# Side-chain edits in a minibinder against a Nocardia roadblock/LC7 protein

The binder covers a surface formed mainly by two helices of its target, a roadblock/LC7 domain-containing protein from Nocardia tengchongensis. One helix lies near the start of the target chain and the other near its end, and together they present small and hydrophobic side chains mixed with polar and charged ones. The binder, 63 residues long, meets them chiefly with its helices 1 and 3. All structures and outcomes described here are computed predictions, and none is a laboratory measurement.

Target sequence: MQTDYSINNQQPDIVIAAVNTYLSALRRTVPHLLGSIVSAPDGLLIAEDLPDYLEPTAIAALAAAQTALTQRFAITAHGVDLHNVVIHCHRTGAIVIYPIGESASLTMIVTVDAAIDRIHREAQPVLFNLGQLLALPTTPTLYEH

Starting binder sequence: MSEEEEEILNYAPMVFMGILRNNAAKVDEGVSKIEERAKQGSEFARFMLEDIKDLVDKFRRSQ

Predicted starting complex, target first:
Amino acid sequence: MQTDYSINNQQPDIVIAAVNTYLSALRRTVPHLLGSIVSAPDGLLIAEDLPDYLEPTAIAALAAAQTALTQRFAITAHGVDLHNVVIHCHRTGAIVIYPIGESASLTMIVTVDAAIDRIHREAQPVLFNLGQLLALPTTPTLYEH
Amino acid sequence: MSEEEEEILNYAPMVFMGILRNNAAKVDEGVSKIEERAKQGSEFARFMLEDIKDLVDKFRRSQ
């Protein structure tokens, strides 16, 4: 009988490290990105790459609330799942939120110089990889019970 | 993100999947693919190797 230590210790650390790698990729490739965060639907912070003046837990909670409300709007008005949320902040920039399946959301905070159409294009490779990571089934080989 | 950067980004799941499945060969293959692009001059690949280094080192020590 194998212990649960190995599964628990490896899986959460690995997932967080993988998400951090994808946030770093955004930092390096997306112009005018102030920062980004991945959070759960209940507002739990999963990972962040934010400037010091932004509080990650507050951003995560706001992203969860915004996504939940906007998802209800999309279903009520159009009968479809939410694709994304774009919040234009006068003279300072924008906040862009992408649901990642039912497991998480990616929030990107960008300056006024960012072209939102470009943000959507640049986010897609990361969104695809985050979706694959967070949807991966745990296939037991060495840790079956 | 360029096509090259996107391709390099897509090797990262090979590393992460290999670690999650305790598959050292898959981890080594993924790392090797990223290393090839770094040797060819990709700064993005070089940075990605830095990002995953501690995770890969920890995994290899556990083997």

Each variant is made from, and compared with, the parent sequence, meaning the best design up to that point. Edits always refer to binder residues.

## The surface from target I14 to Y22

F16Y adds a hydroxyl group to a phenylalanine in binder helix 1 that rests against target A18, T21 and Y22. The variant comes out far behind in the prediction. It has no reliable bound arrangement, so the tyrosine's contacts cannot be read. A plausible inference is that this largely nonpolar site offers neither room nor a partner for the hydroxyl.

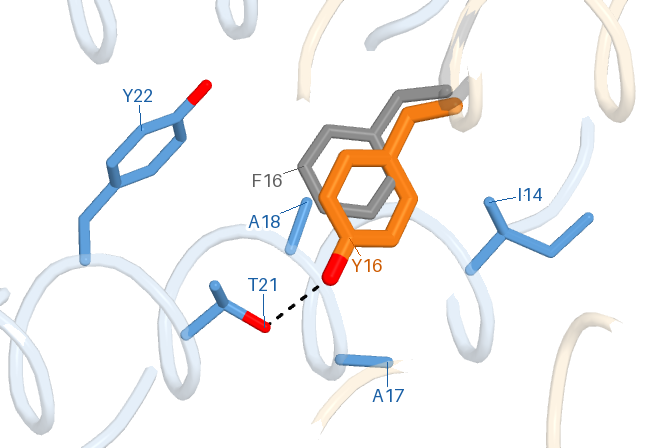
The F16Y site with target I14, A17, A18, T21 and Y22; in the close-ups the old side chain is gray, the new one orange and target residues blue. Each close-up shows one of several predicted models, with close polar atoms joined by dashes; the text follows the consensus of the predictions, so the two can differ.

F16V/L55A shrinks the same phenylalanine together with a helix 3 leucine that touches target I14 and A17. This variant is a poorer predicted binder than the parent sequence. The binder shifts, bringing its V16 against target I14 and L133, while its A55 reaches only I14. Valine may be too small to fill the ring's place, although the paired edits cannot be separated.

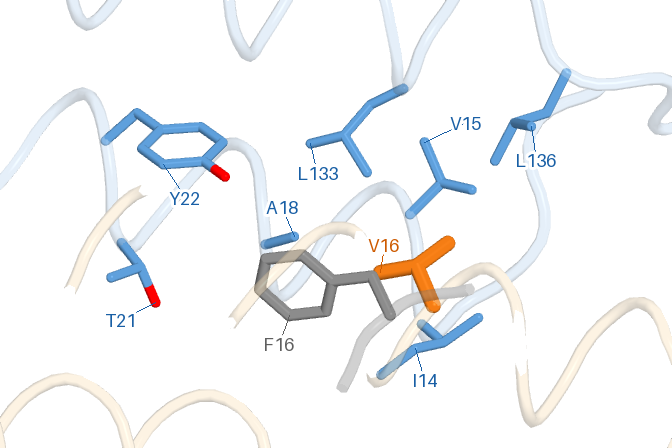
F16V shown with target I14, A18, T21, Y22 and L133.

L20E puts an acid in place of a helix 1 leucine that lies against target Q11 and I14. In the prediction it falls behind. The glutamate leaves those residues and only grazes target L136 and P137, which suggests that hydrophobic contact is lost with no charge pairing to replace it.

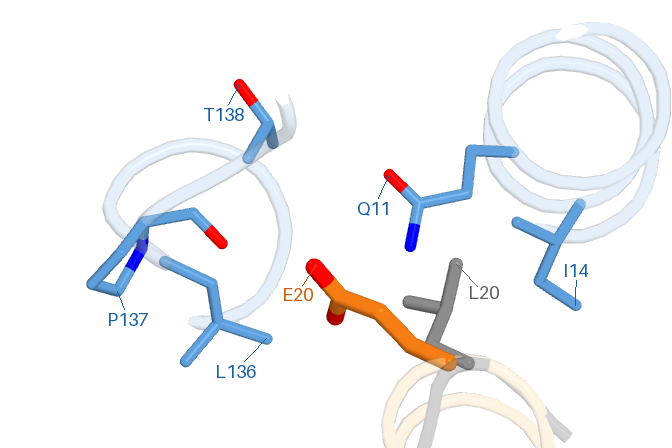
L20E shown with target Q11, I14, L136 and P137.

L55F sets an aromatic ring where the binder's leucine meets target I14 and A17. The result is a much poorer predicted binder, and no placement on the target can be trusted. The larger, stiffer side chain probably crowds this end of the interface.

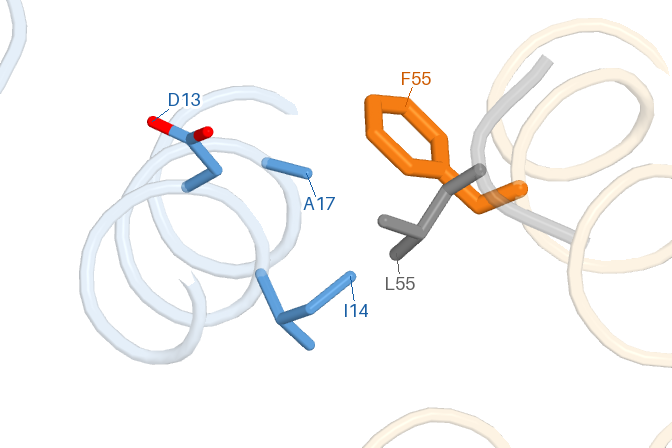
L55F shown with target D13, I14 and A17.

F16E replaces the ring over target A18, T21 and Y22 with a carboxylate. This variant ends up far behind in the prediction, also without a dependable bound structure. Burying a charge here is likely to be costly, and the variants at binder position 16 are all consistent with a site that favors a large, wholly nonpolar side chain.

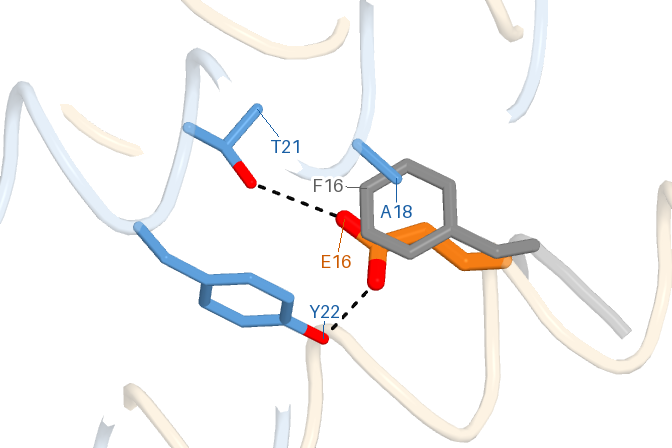
F16E shown with target A18, T21 and Y22.

## Binder helix 3 and the target helix bearing R28

F47K substitutes lysine for a helix 3 phenylalanine that leans on target R28. The variant comes out behind in the prediction. Lysine still touches the arginine, so the likely cost is the meeting of like charges.

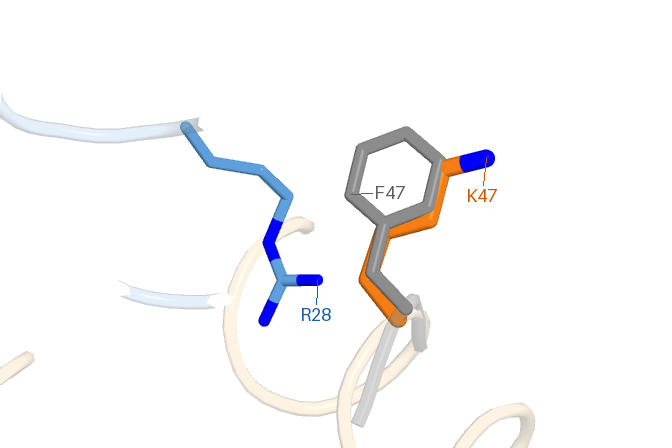
F47K shown with target R28.

L9G/F44M alters both contacting helices: binder L9 sits against target Y22, P125 and V126, and binder F44 against target A25 and T29. Predicted binding is far poorer, and the complex is too uncertain to interpret. Glycine removes a side chain that spans the two target helices and also tends to loosen a helix. That could account for the result, but the methionine may contribute.

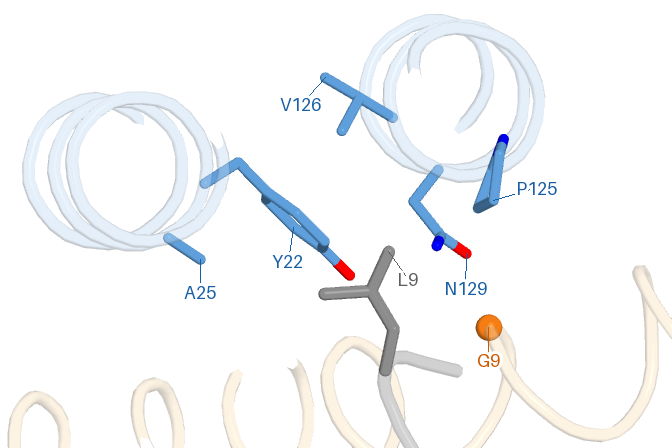
L9G shown with target Y22, A25, P125, V126 and N129.

R21M/L55F changes an arginine that only brushes target T141, along with the leucine at target I14 and A17. The pair lands far behind in the prediction, with no credible binding geometry. Since L55F does the same alone, methionine evidently does not rescue it, and the effect of R21M itself remains unknown.

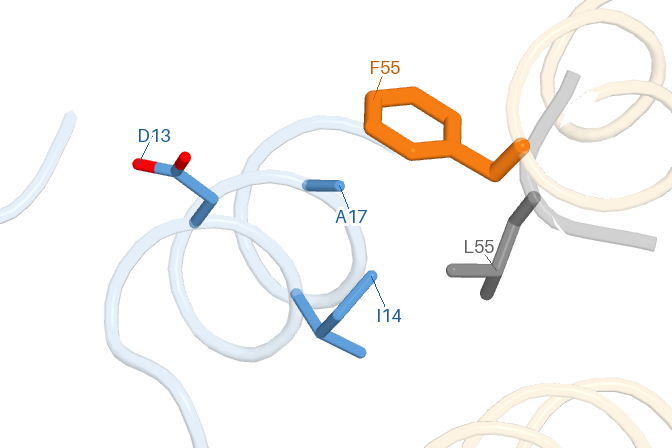
L55F, from the R21M/L55F variant, shown with target D13, I14 and A17.

I52M/L55S replaces an isoleucine at the fringe of target T21 and, again, the leucine touching target I14 and A17. The variant is a better predicted binder and becomes the parent sequence. Binder M52 has no consistent target contact, and S55 only skims I14 and A17. In binder helix 1, P13 now meets target N129, while F16 gains target A17 and loses Y22. Less bulk at position 55 may let the binder settle differently, but neither edit can be credited alone, and their own contacts do not explain the gain.

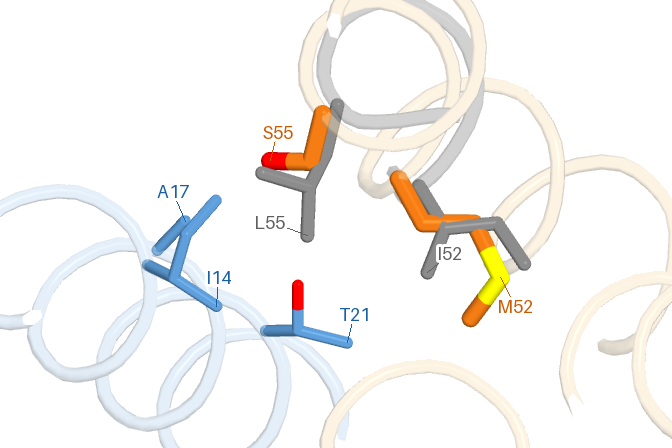
L55S and I52M shown with target I14, A17 and T21.

E5R/D51E reverses the charge of a binder residue touching target T29 and lengthens an aspartate that, in this parent sequence, rests on target T21. The prediction places it behind. Binder R5 still touches T29, E51 moves to a hydrogen bond with target S24, and binder L9 loses target P125. The longer acid may fit less well, or the new arginine may be unwelcome near target R28; the pair does not distinguish these possibilities.

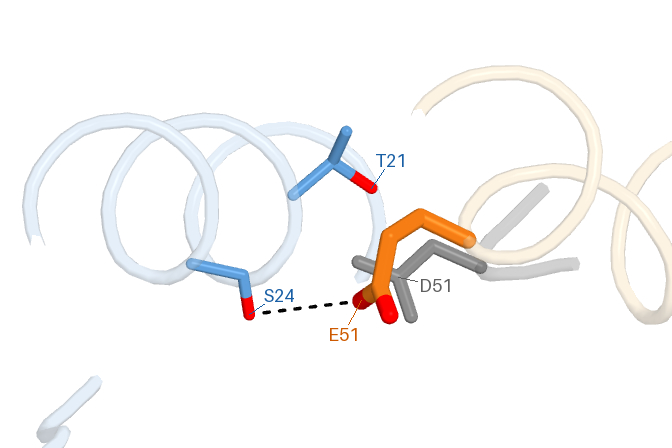
D51E shown with target T21 and S24.

F47D places an acid where the binder's phenylalanine lies against target R28. It comes out ahead in the prediction and is carried forward. The aspartate keeps the contact and adds a salt bridge to R28, although binder M48 loses target T21. Alongside the lysine variant, this suggests that complementary charge matters more here than a large hydrophobic surface.

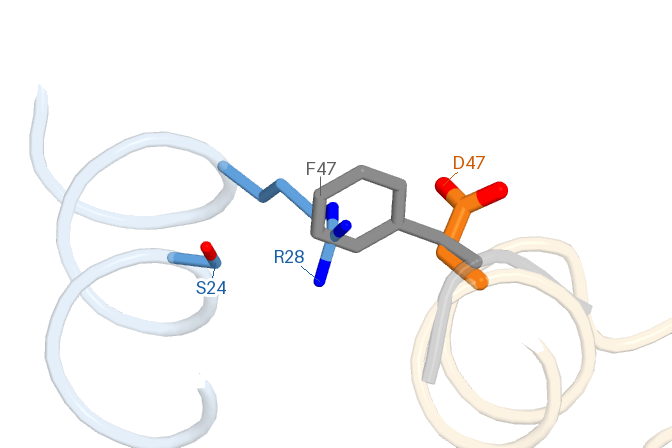
F47D shown with target S24 and R28.

D51P removes an aspartate that touches target T21 and, in the current parent sequence, also forms a salt bridge with target R28. The variant is a far poorer predicted binder. Proline contacts target N20 and T21 but cannot pair with the arginine. It also lacks the backbone NH that a helix needs, so distortion of binder helix 3 may add to the cost.

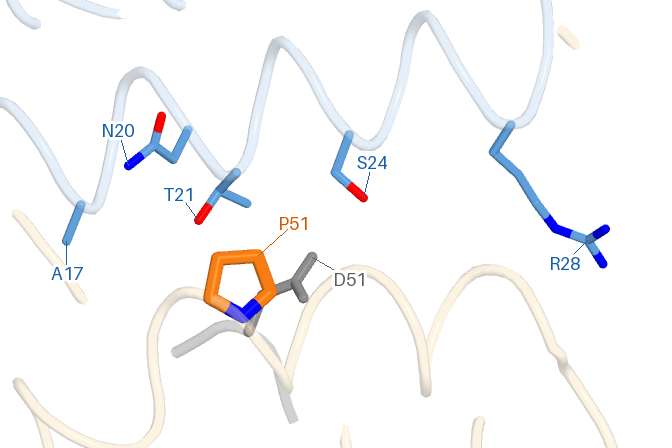
D51P shown with target N20, T21, S24 and R28.

## The binder's N-terminus and the edges of the interface

M1V shortens the binder's first residue, which lies against target T29 and P125 and makes a backbone hydrogen bond to target E122. The edit leaves the design far behind in the prediction. Valine keeps T29 and the hydrogen bond but loses P125, and binder L9 loses target P125 and V126. A short, branched side chain seems unable to seat this end of the binder as methionine does.

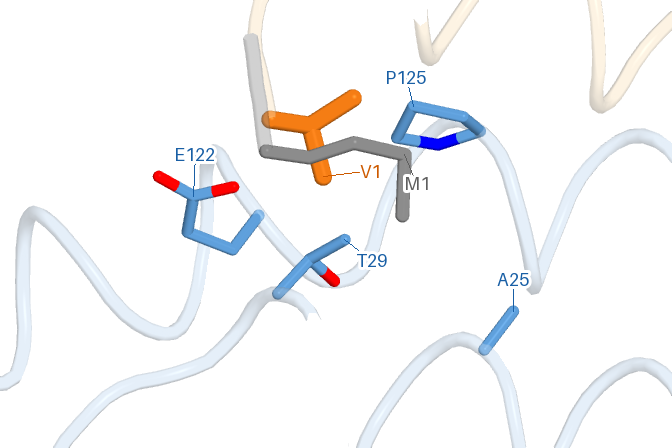
M1V shown with target A25, T29, E122 and P125.

L20H/D47Q changes the leucine that now contacts target Q11, I14, V15 and L136, and the aspartate paired with target R28. The combination gives a much poorer predicted binder. Histidine retains Q11 and L136 but not I14 or V15, and glutamine makes a hydrogen bond to R28 in place of the salt bridge. Either loss could be responsible, and both agree with the single edits at these positions.

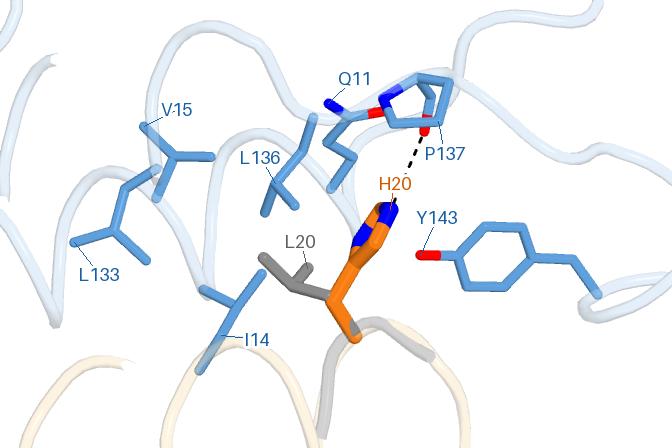
L20H shown with target Q11, I14, V15 and L136.

M1L/I19L makes conservative swaps at the methionine beside target T29, E122 and P125 and at an isoleucine touching target I14. The variant comes out far behind in the prediction. Both leucines keep the partners of the residues they replace, so the contacts do not explain the drop, and it cannot be assigned to one edit.

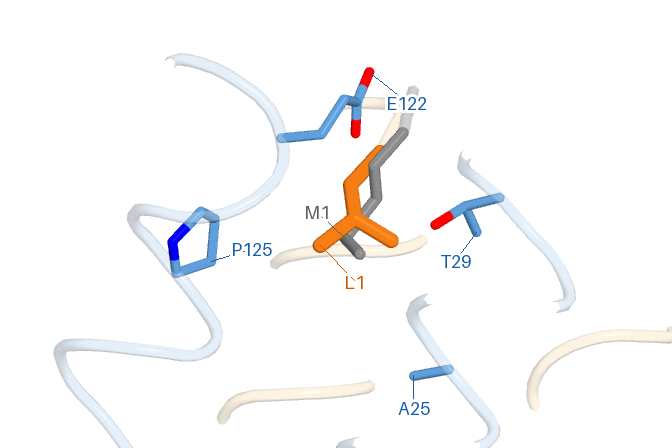
M1L shown with target A25, T29, E122 and P125.

D51Q/K58E neutralizes the aspartate at target T21 and R28 and reverses the charge of a lysine touching target Q10. Predicted binding is again much poorer. Binder Q51 contacts target T21 and S24 without a salt bridge, and E58 makes no lasting target contact. Binder E43 picks up a salt bridge to R28, which evidently does not compensate. The lost charge at position 51 is a likely contributor, though K58E is not tested alone.

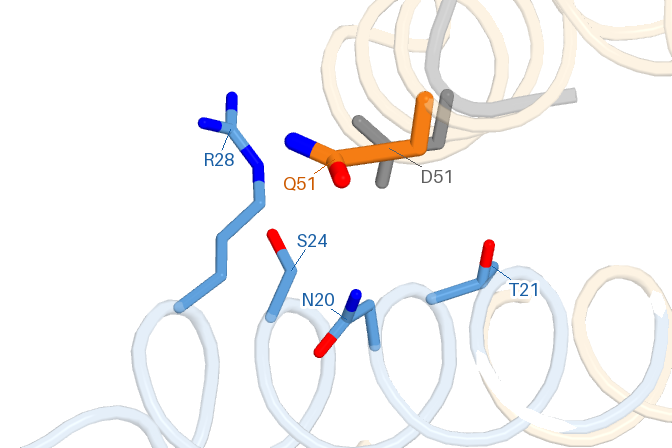
D51Q shown with target N20, T21, S24 and R28.

## Binder helix 1 along the target's C-terminal helix

E6Y exchanges a glutamate resting on target P125 for tyrosine. The variant comes out about level in the prediction, and the parent sequence is retained. Tyrosine also lies on P125. Elsewhere, binder F44 gains target R28, while binder L9 loses target V126 and binder N10 loses its hydrogen bond to target N129. These changes may offset one another, or the position may simply be tolerant.

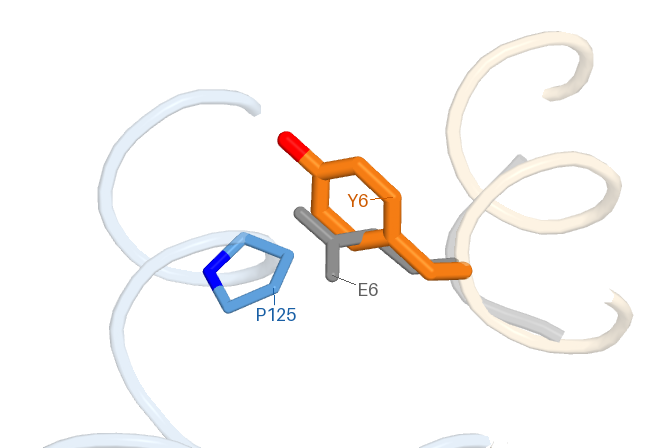
E6Y shown with target P125.

P13Q replaces a proline within binder helix 1 that touches target N129. The variant is a better predicted binder and is kept. The glutamine side chain hydrogen-bonds to target Y22, Q132 and the backbone of N129, and its own backbone also bonds to Y22. Binder L9 gains a backbone hydrogen bond to N129 as binder N10 loses its bond there. Glutamine probably helps by linking polar groups on both target helices and by restoring the backbone NH that proline lacks.

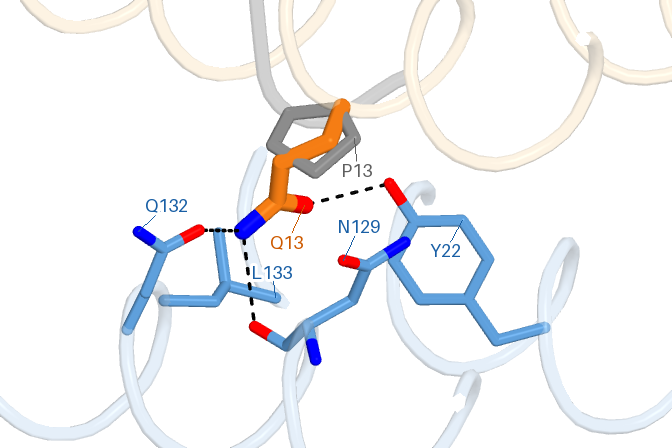
P13Q shown with target Y22, N129, Q132 and L133.

## The whole interface

The best design overall carries P13Q/F47D/I52M/L55S. It comes out far ahead of the starting design in the prediction, and its interface is modelled with confidence.

Final binder sequence: MSEEEEEILNYAQMVFMGILRNNAAKVDEGVSKIEERAKQGSEFARDMLEDMKDSVDKFRRSQ

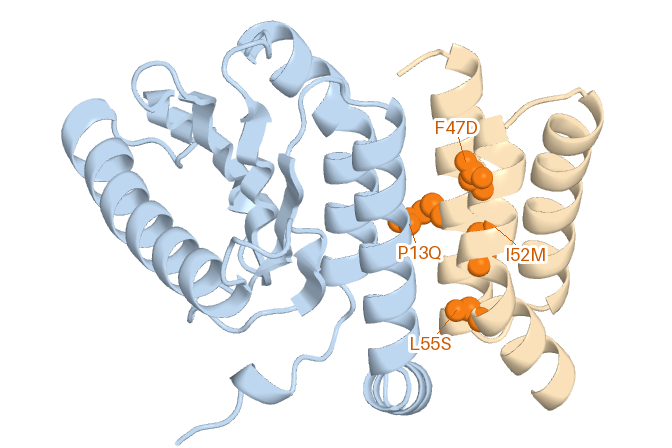
The final complex, with the target in pale blue, the binder in pale orange and the side chains that differ from the start as orange spheres.

The predictions favor a hydrophobic center supplied mainly by binder helix 1. Phenylalanine at position 16 covers target A17, A18 and T21, leucine at 20 covers target I14, V15 and L136, and methionine at 1 meets target T29 and P125. Binder L9, M17, I19 and F44 extend the nonpolar contact, although none is tested alone.

Polar side chains are favored where the target offers partners: glutamine at binder position 13 among target Y22, N129 and Q132, and aspartates at 47 and 51 facing target R28. Position 6 accepts glutamate or tyrosine, and position 55 accepts a small serine when accompanied by I52M. The predictions argue against polar or charged groups at binder positions 16 and 20, a positive charge at 47, proline at 51, an aromatic ring at 55 and a short, branched residue at position 1.